Nanobody design against a Sel1 repeat family protein from Arundo donax

Target sequence: MYNISLCYNFGEGLAHDPVRAKKWLQLAADCGHKKALYECGIKLCAAGDKVKSLTYLELATRRGETAAAHMRDVIIESLSVANAQRALSDADKWKPRALHPRR

Starting nanobody, numbered sequentially along the chain: QVQLVETGGGLVQPGGSLRLSCAASGFDFKHRYMGWARQVPGKGLEWVSYIIAKRFAQYQDSVKGRFTISRDNAKSTVYLQMNSLKPEDTAVYYCATKNYLGGPYDPEISWGQGTQVTVSS

Computed backbone of the complex, before any changes:
């Protein structure tokens, strides 16, 4: 509950500070939130990193972000077999970050 | 529910060809991993090929260059074209699909009933 609320609530306030928005978007994605994974995947594709983009879009698709599936399919067909296999292998190994309260 | 129905198996001589078909229903076909596995007599189940999207296909090394997986999203059907068949390709071939409904790290595989392919002189 607290960890989910922390990730979502920081996302709500980030529209006015692009540097902090990028940091908190990445944190939400590291926690495995499907919309954040999708947004990170879109941004990585726009920045030219299609391999990492595919990893994030595959993770979002697996978590039920239906919008990500379309883009996942487009990107996987644009990559070499080796690069797509690496991205999918990275998705298989990926673990969400656990947020633990610190003393 | 998910249904997968294979057809196209049969008896063929070495060097021959067969085309397997798998009609799928009960799920959103076009974005799903679709694939083929085979049960070789006296051995376990082994994957043969899978396809993601329209054209991203992967193959077990022993079938590369001889087998081609494809899909028709309008017909919700996946195909396996098997050329240059060898006796070691003799197996029951199963259509399969993955889903992640149980979680992103716990895929569930649905199987068809299987179709027999026998390669014998």
């Amino acid at each position: 509950m607290y960890n989910i609320s922390l990730c979502y609530n920081f996302g709500e306030g980030l529209a006015h500070d692009p540097v902090r928005a990028k940091k908190w978007l990445q944190l939400a994605a590291d926690c495995g939130h499907k919309k954040a994974l999708y947004e990170c995947g879109i941004k990585l594709c726009a920045a030219g990193d299609k391999v990492k983009s595919l990893t994030y879009l595959e993770l979002a698709t697996r978590r039920g972000e239906t919008a990500a599936a379309h883009m996942r399919d487009v990107i996987i067909e644009s990559l070499s077999v080796a690069n797509a296999q690496r991205a999918l292998s990275d998705a298989d190994k990926w673990k969400p970050r656990a947020l633990h309260p610190r003393r | 529910q998910v249904q997968l129905v294979e057809t196209g198996g049969g008896l063929v001589q070495p060097g021959g060809s067969l085309r397997l078909s798998c009609a799928a229903s009960g799920f959103d076909f076009k974005h799903r991993y679709m694939g083929w596995a085979r049960q070789v007599p006296g051995k376990g189940l082994e994957w043969v090929s899978y396809i993601i999207a329209k054209r991203f296909a992967q193959y077990q090394d022993s079938v590369k260059g001889r087998f081609t997986i494809s899909r028709d999203n309008a017909k919700s059907t996946v195909y396996l074209q098997m050329n240059s068949l060898k006796p070691e390709d003799t197996a029951v071939y199963y259509c399969a699909t993955k889903n992640y409904l149980g979680g992103p790290y716990d895929p569930e595989i649905s199987w068809g009933q299987g179709t027999q392919v026998t390669v014998s002189s």

Every structure and binding outcome here comes from computation, and nothing was measured.

1. Is the Y33H/I52W variant an improvement over the starting binder? Prediction: No, it is a large step backward. The binder's Tyr33, in CDR1, hydrogen-bonds to and rests against target Glu58, while Ile52, in CDR2, lies against target Arg72 and Ile76. The variant has no reliable docked position. Tryptophan may be too bulky for the isoleucine's space, but either edit could be responsible.

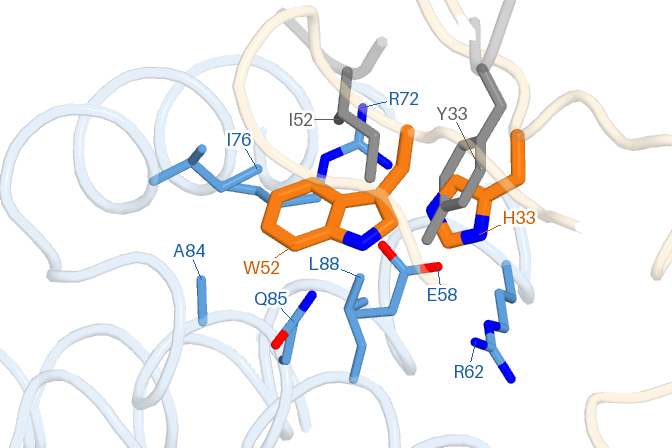
Y33H/I52W near target Glu58, Arg72 and Ile76, with old side chains in gray, new ones in orange and target residues in blue. The close-ups each come from a single predicted structure, whose polar contacts are dashed; the text goes by what most predictions agree on, which may be fewer bonds.

2. Would Y33I/Y100E strengthen the binder's grip? Prediction: No, it weakens the grip greatly. Tyr33 meets target Glu58 and CDR3's Tyr100 leans on target Arg62, but without these rings the complex cannot be modelled with confidence. Glutamate might seem a natural partner for arginine, yet it does not rescue this pair of edits, whose separate effects are unknown.

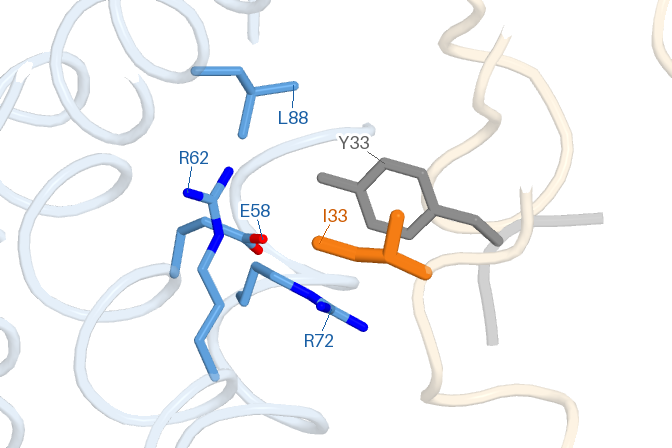
Y33I with target Glu58, Arg62 and Arg72.

3. Does the Y105N variant outperform the starting binder? Prediction: Yes, it outperforms. In CDR3, Tyr105 sits against Trp94 and Pro96 in a target loop. Asn105 trades that packing for a hydrogen bond to the Trp94 backbone, suggesting that a small amide suits this spot better than a large ring. The variant becomes the current lead.

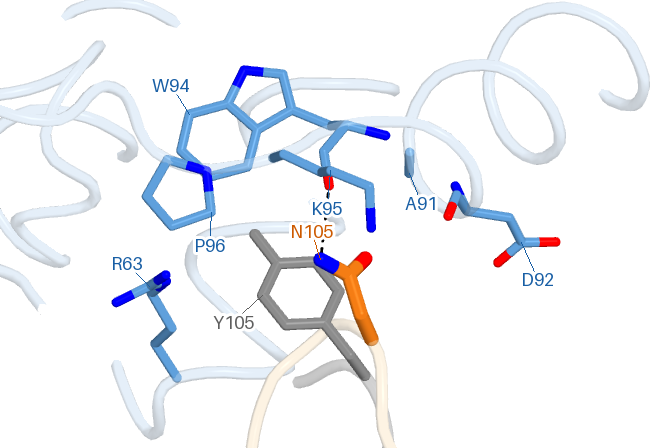
Y105N with target Asp92, Trp94 and Pro96.

4. Is A53E likely to improve, impair or maintain binding? Prediction: It likely impairs binding severely. The binder's Ala53, in CDR2, nestles against Asp73 and Glu77 on a target helix. With glutamate there, no dependable binding arrangement emerges. A longer, negatively charged side chain probably meets both crowding and repulsion beside these acids.

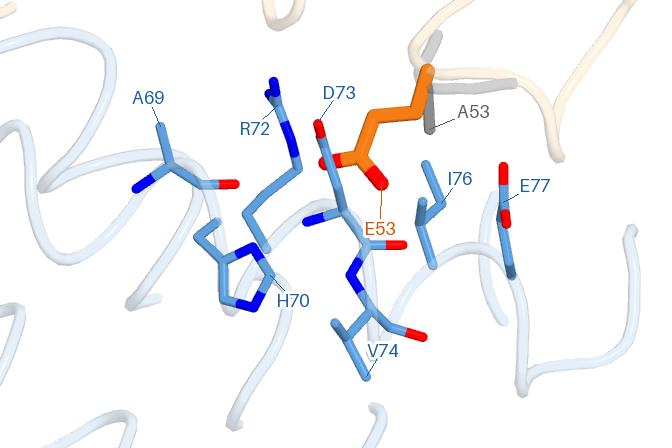
A53E laid onto the earlier design's pose, with target Asp73, Ile76 and Glu77.

5. After Y33N, does the nanobody bind more or less avidly? Prediction: Far less avidly, it seems. The binder's Tyr33 packs and hydrogen-bonds with target Glu58, whereas the Asn33 variant finds no convincing placement. Asparagine can also form hydrogen bonds, but it is shorter and has no ring, so the loss may reflect missing aromatic bulk.

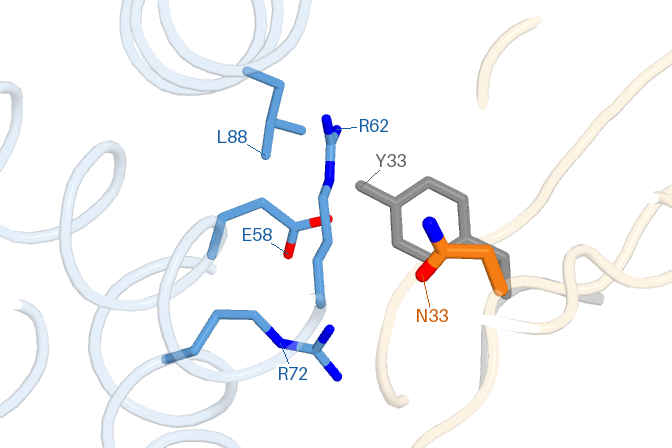
Y33N with target Glu58, Arg62 and Arg72.

6. Which better describes the P104M variant, a stronger binder than the current lead or a weaker one? Prediction: Neither; it binds about equally. CDR3's Pro104 touches target Arg62 and Arg63, and its backbone hydrogen-bonds to Arg62. Met104 makes no lasting contact with the target. The contacts do not explain why this costs so little, and proline stays.

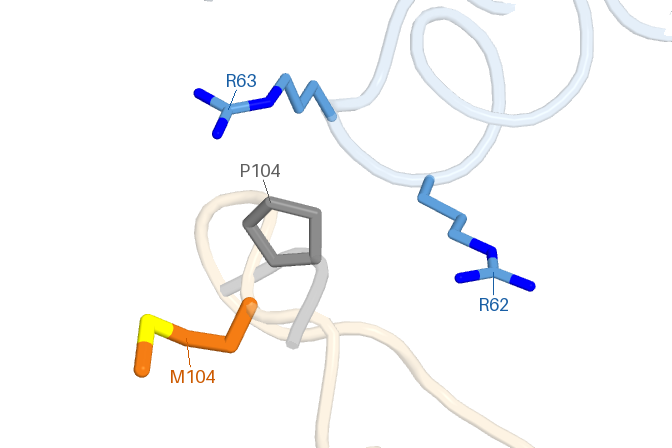
P104M with target Arg62 and Arg63.

7. Is A53P/Y100T an improvement over the current lead? Prediction: No, it is a major step backward. The binder's Ala53 fits against target Asp73 and Glu77, and Tyr100 against target Arg62, but the variant's docking is uncertain. Proline could distort CDR2, and threonine offers much less surface than tyrosine. The trial cannot separate these possibilities.

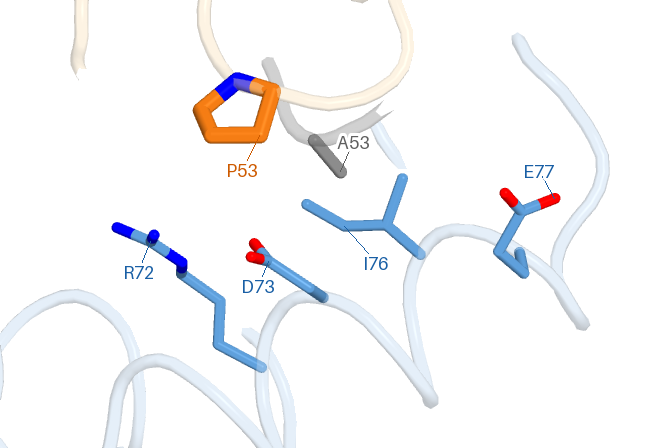
A53P with target Arg72, Asp73 and Glu77.

8. Would P104F strengthen the binder's hold on the target? Prediction: Yes, it strengthens binding. The binder's Pro104 reaches only target Arg62 and Arg63. Phe104 keeps the backbone hydrogen bond to Arg62 and spreads against Gly32, Arg63, Trp94 and Pro96. Nearby, the binder's Gly102 gains backbone hydrogen bonds to Arg62 and Arg63, and Asn105 bonds to the backbone of target Asp92. A broad, rigid ring appears to fill this site and settle CDR3 in a way flexible methionine does not. This is the new lead.

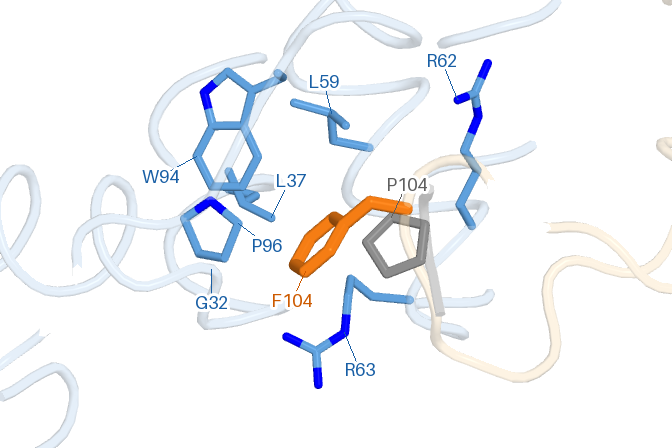
P104F with target Gly32, Arg62, Arg63, Trp94 and Pro96.

9. Does F56K/G102L outperform the current lead at binding? Prediction: No, it underperforms by a wide margin. CDR2's Phe56 covers a nonpolar target patch of Ile76, Val81, Ala84 and Leu88, while Gly102 bonds through its backbone to target Arg62 and Arg63. The variant yields no trustworthy complex. Lysine's charge is a poor match for that patch, and leucine may hinder the backbone's close approach, though neither edit is tested alone.

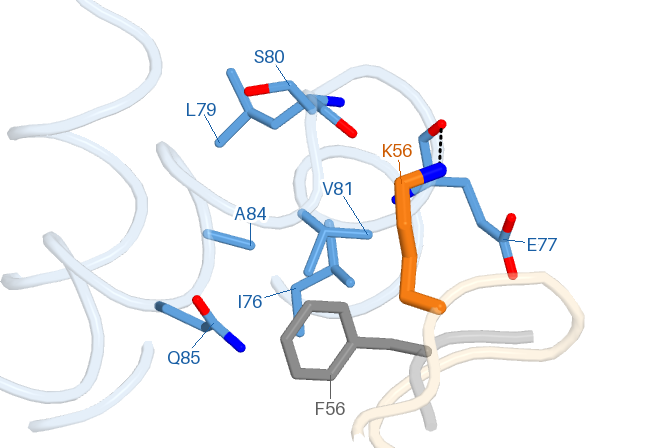
F56K with target Ile76, Val81 and Ala84.

10. Should G102I/F104P improve, impair or maintain binding? Prediction: It likely impairs binding. The binder's Ile102 loses glycine's hydrogen bonds to target Arg62 and Arg63. Pro104 still contacts those arginines but gives up Gly32, Trp94 and Pro96, and the binder's Asn105 loses its bond to target Asp92. Because this undoes the gain of trial 8, the return to proline could account for the decline without any added harm from isoleucine.

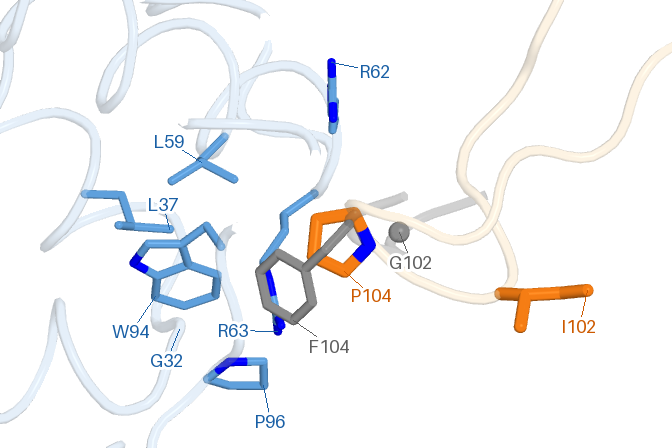
G102I/F104P with target Arg62, Arg63, Trp94 and Pro96.

11. With R55N/Y100H, does the nanobody bind more or less avidly? Prediction: Much less avidly, it seems. CDR2's Arg55 forms a salt bridge and a backbone hydrogen bond with target Glu77, and Tyr100 rests on target Arg62. The variant settles into no clear binding mode. Neutral asparagine cannot make the salt bridge and histidine is a smaller ring, so either loss may contribute.

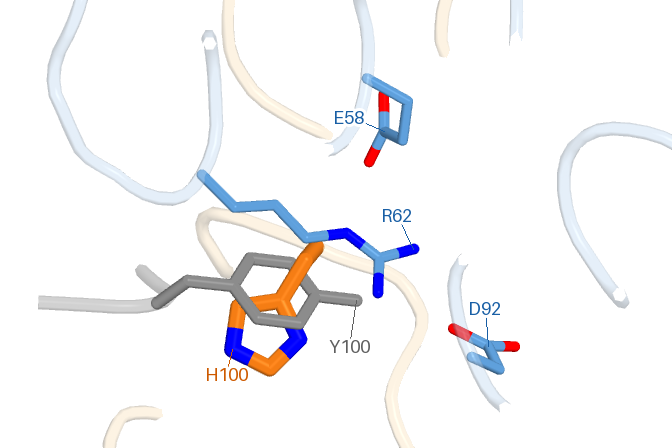
Y100H laid onto the earlier design's pose, with target Glu58, Arg62 and Asp92.

12. Is the Q58I variant a stronger binder than the current lead, or a weaker one? Prediction: A much weaker one. The binder's Gln58, in CDR2, lies against Gln85 on a target helix. With isoleucine in its place, the nanobody cannot be positioned reliably. The loss of this modest contact does not by itself explain so large a drop.

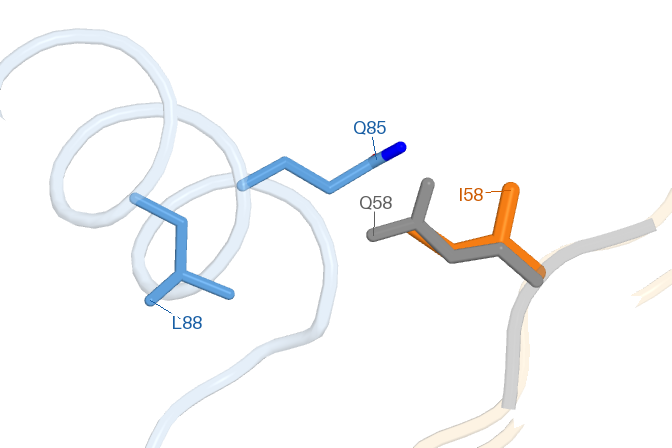
Q58I with target Gln85 and Leu88.

13. Does R55H/F104Q improve on the current lead? Prediction: No, it is a step backward. The binder's His55 still touches target Glu77 and keeps the backbone hydrogen bond, but the salt bridge is gone. Gln104 holds none of phenylalanine's contacts steadily. The binder's Gly102 also loses its bonds to target Arg62 and Arg63, and Asn105 its packing against target Asp92. This fits the idea that Phe104 steadies CDR3, although both edits may share the cost.

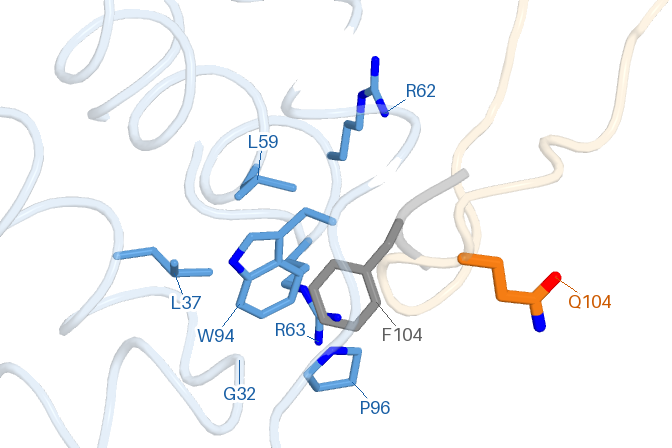
F104Q with target Arg62, Arg63, Trp94 and Pro96.

14. Would Y33W/Q58I tighten the binder's grip? Prediction: Yes, it strengthens binding. The binder's Trp33 gives up tyrosine's interaction with target Glu58 and has no persistent target contact. Ile58 lies against target Gln85 as glutamine did, and the binder's Asn105 gains a hydrogen bond to the backbone of target Trp94. Since Q58I alone fares poorly on the same lead, Trp33 makes the difference when Ile58 is present. The large ring may support the binder's own loops, but the contacts do not establish how. Both edits are carried forward.

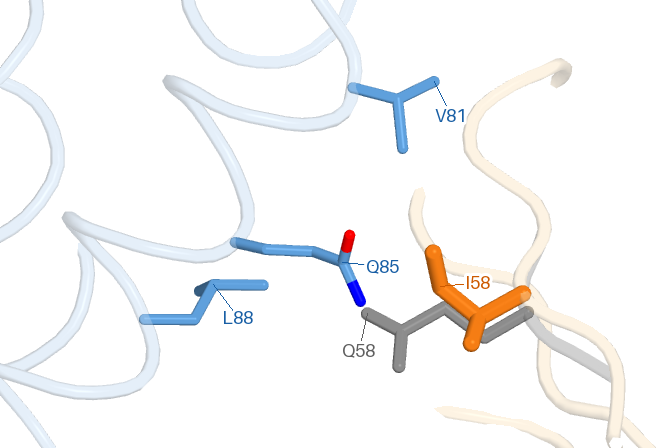
Q58I with target Val81, Gln85 and Leu88.

15. Does the R55E/F56Y variant outperform the current lead? Prediction: No, it underperforms badly. The binder's Arg55 pairs with target Glu77, and Phe56 sits on target Ile76, Ala84 and Leu88. No credible docking remains after the edits. Glutamate would turn attraction to Glu77 into repulsion, while tyrosine would bring a hydroxyl to a nonpolar surface. Their individual shares are unresolved.

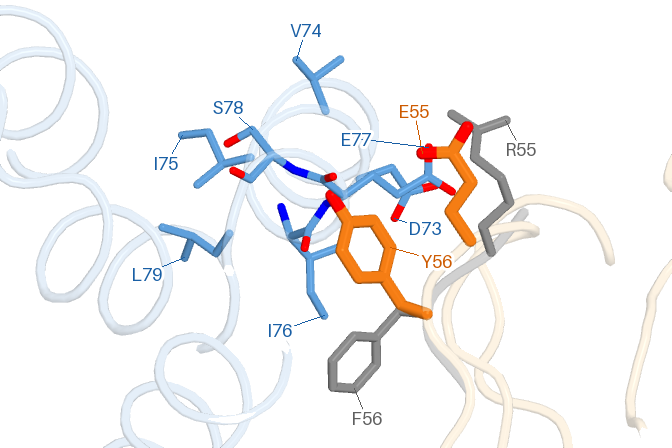
R55E/F56Y laid onto the earlier design's pose, with target Asp73, Ile76 and Glu77.

16. Is K54Y expected to improve, impair or maintain binding? Prediction: It likely impairs binding sharply. CDR2's Lys54 hydrogen-bonds through its backbone to target Glu77, whereas Tyr54 keeps no stable contact. Packing is also lost between the binder's His31 and target Asp73, and between Ile52 and target Ile76. Although lysine's bond uses only its backbone, its side chain may help set the loop's shape or supply favorable charge near the acidic helix.

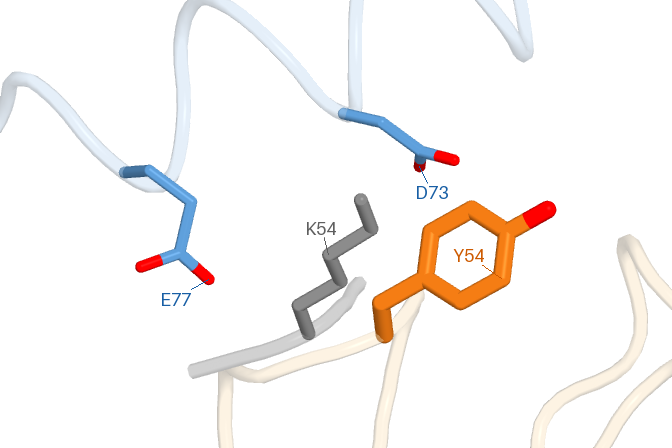
K54Y with target Asp73 and Glu77.

17. After A53Y, is binding more or less avid? Prediction: Far less avid, it seems. The binder's Tyr53 touches target Asp73 and Glu77 just as alanine does, but other contacts suffer. The binder's His31 loses its packing on Asp73, Ile52 parts from target Arg72, and Lys54 loses its backbone bond to Glu77. The ring probably acts as a wedge, which agrees with A53E in suggesting little spare room here.

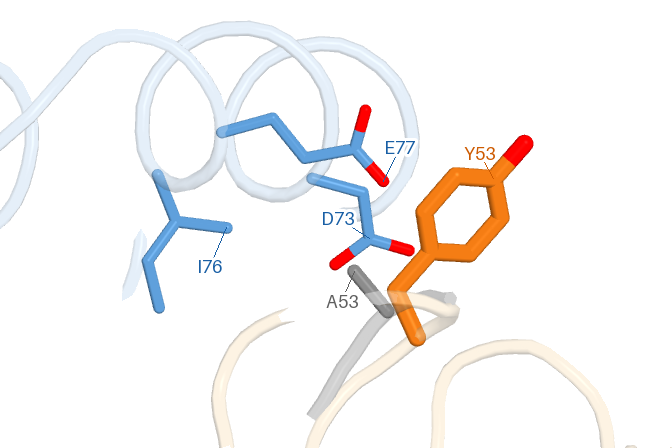
A53Y with target Asp73, Ile76 and Glu77.

18. Which better describes I52P, a stronger binder than the current lead or a weaker one? Prediction: A far weaker one. The binder's Ile52 packs against target Arg72 and Ile76, and the proline variant has no well-defined placement. Proline shortens the nonpolar reach, removes a backbone NH and restricts the chain, any of which could disturb CDR2.

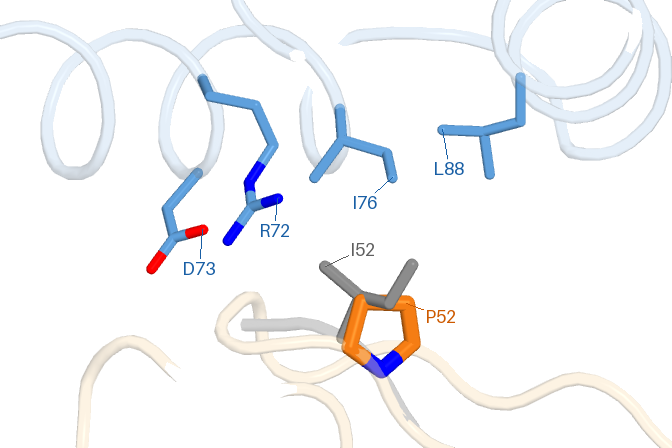
I52P laid onto the earlier design's pose, with target Arg72, Asp73 and Ile76.

19. Is F56L an improvement over the current lead? Prediction: No, it is a step backward. The binder's Phe56 spans target Ile76, Ala84 and Leu88. Leu56 keeps Ile76 and Ala84 and picks up Val81, but misses Leu88, while the binder's Ile52 loses touch with target Arg72. Leucine suits the nonpolar chemistry but seems to cover the patch less well than the ring.

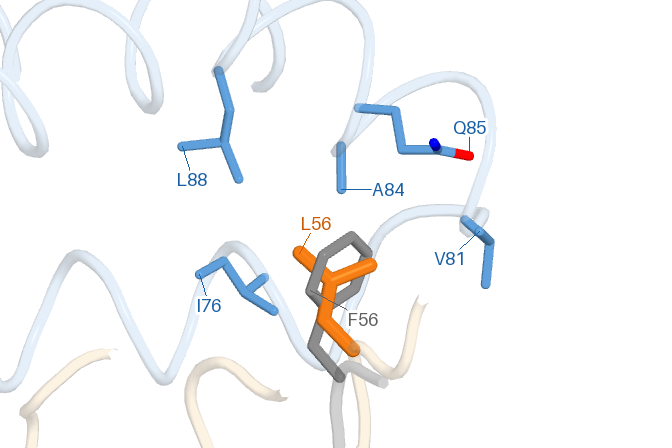
F56L with target Ile76, Val81, Ala84 and Leu88.

The best design overall is the lead from trial 14, carrying Y33W/Q58I/P104F/Y105N. It is predicted to bind far better than the starting nanobody, and its interface is modelled with confidence.

Final sequence: QVQLVETGGGLVQPGGSLRLSCAASGFDFKHRWMGWARQVPGKGLEWVSYIIAKRFAIYQDSVKGRFTISRDNAKSTVYLQMNSLKPEDTAVYYCATKNYLGGFNDPEISWGQGTQVTVSS

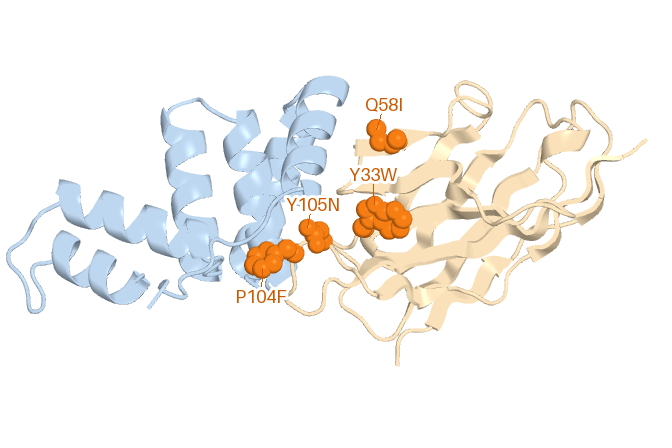
The whole final complex, with the target in pale blue, the binder in pale orange and side chains that differ from the start as orange spheres.

Along the target's helices, the predictions favor keeping the binder's Ile52 against Arg72 and Ile76, a small Ala53 beside Asp73 and Glu77, and positively charged Lys54 and Arg55 near Glu77. Phe56 supplies a nonpolar ring for target Ile76, Ala84 and Leu88. The binder's His31, never edited, adds packing and hydrogen bonds along the target stretch from Ala69 to Asp73.

In CDR3, they favor an aromatic Phe104 among target Gly32, Leu59, Arg63, Trp94 and Pro96, and a small polar Asn105 bonding to the backbone of target Asp92 and Trp94. Tyr100 and Gly102 are worth retaining beside target Arg62, though they are only ever changed alongside other edits. Binder position 33 appears to need a large aromatic residue even without direct target contact, and Ile58 is favored only in company with Trp33.

The predictions argue against bulk or negative charge at binder position 53, proline at 52, tyrosine at 54, and giving up the phenylalanine at 56 or 104.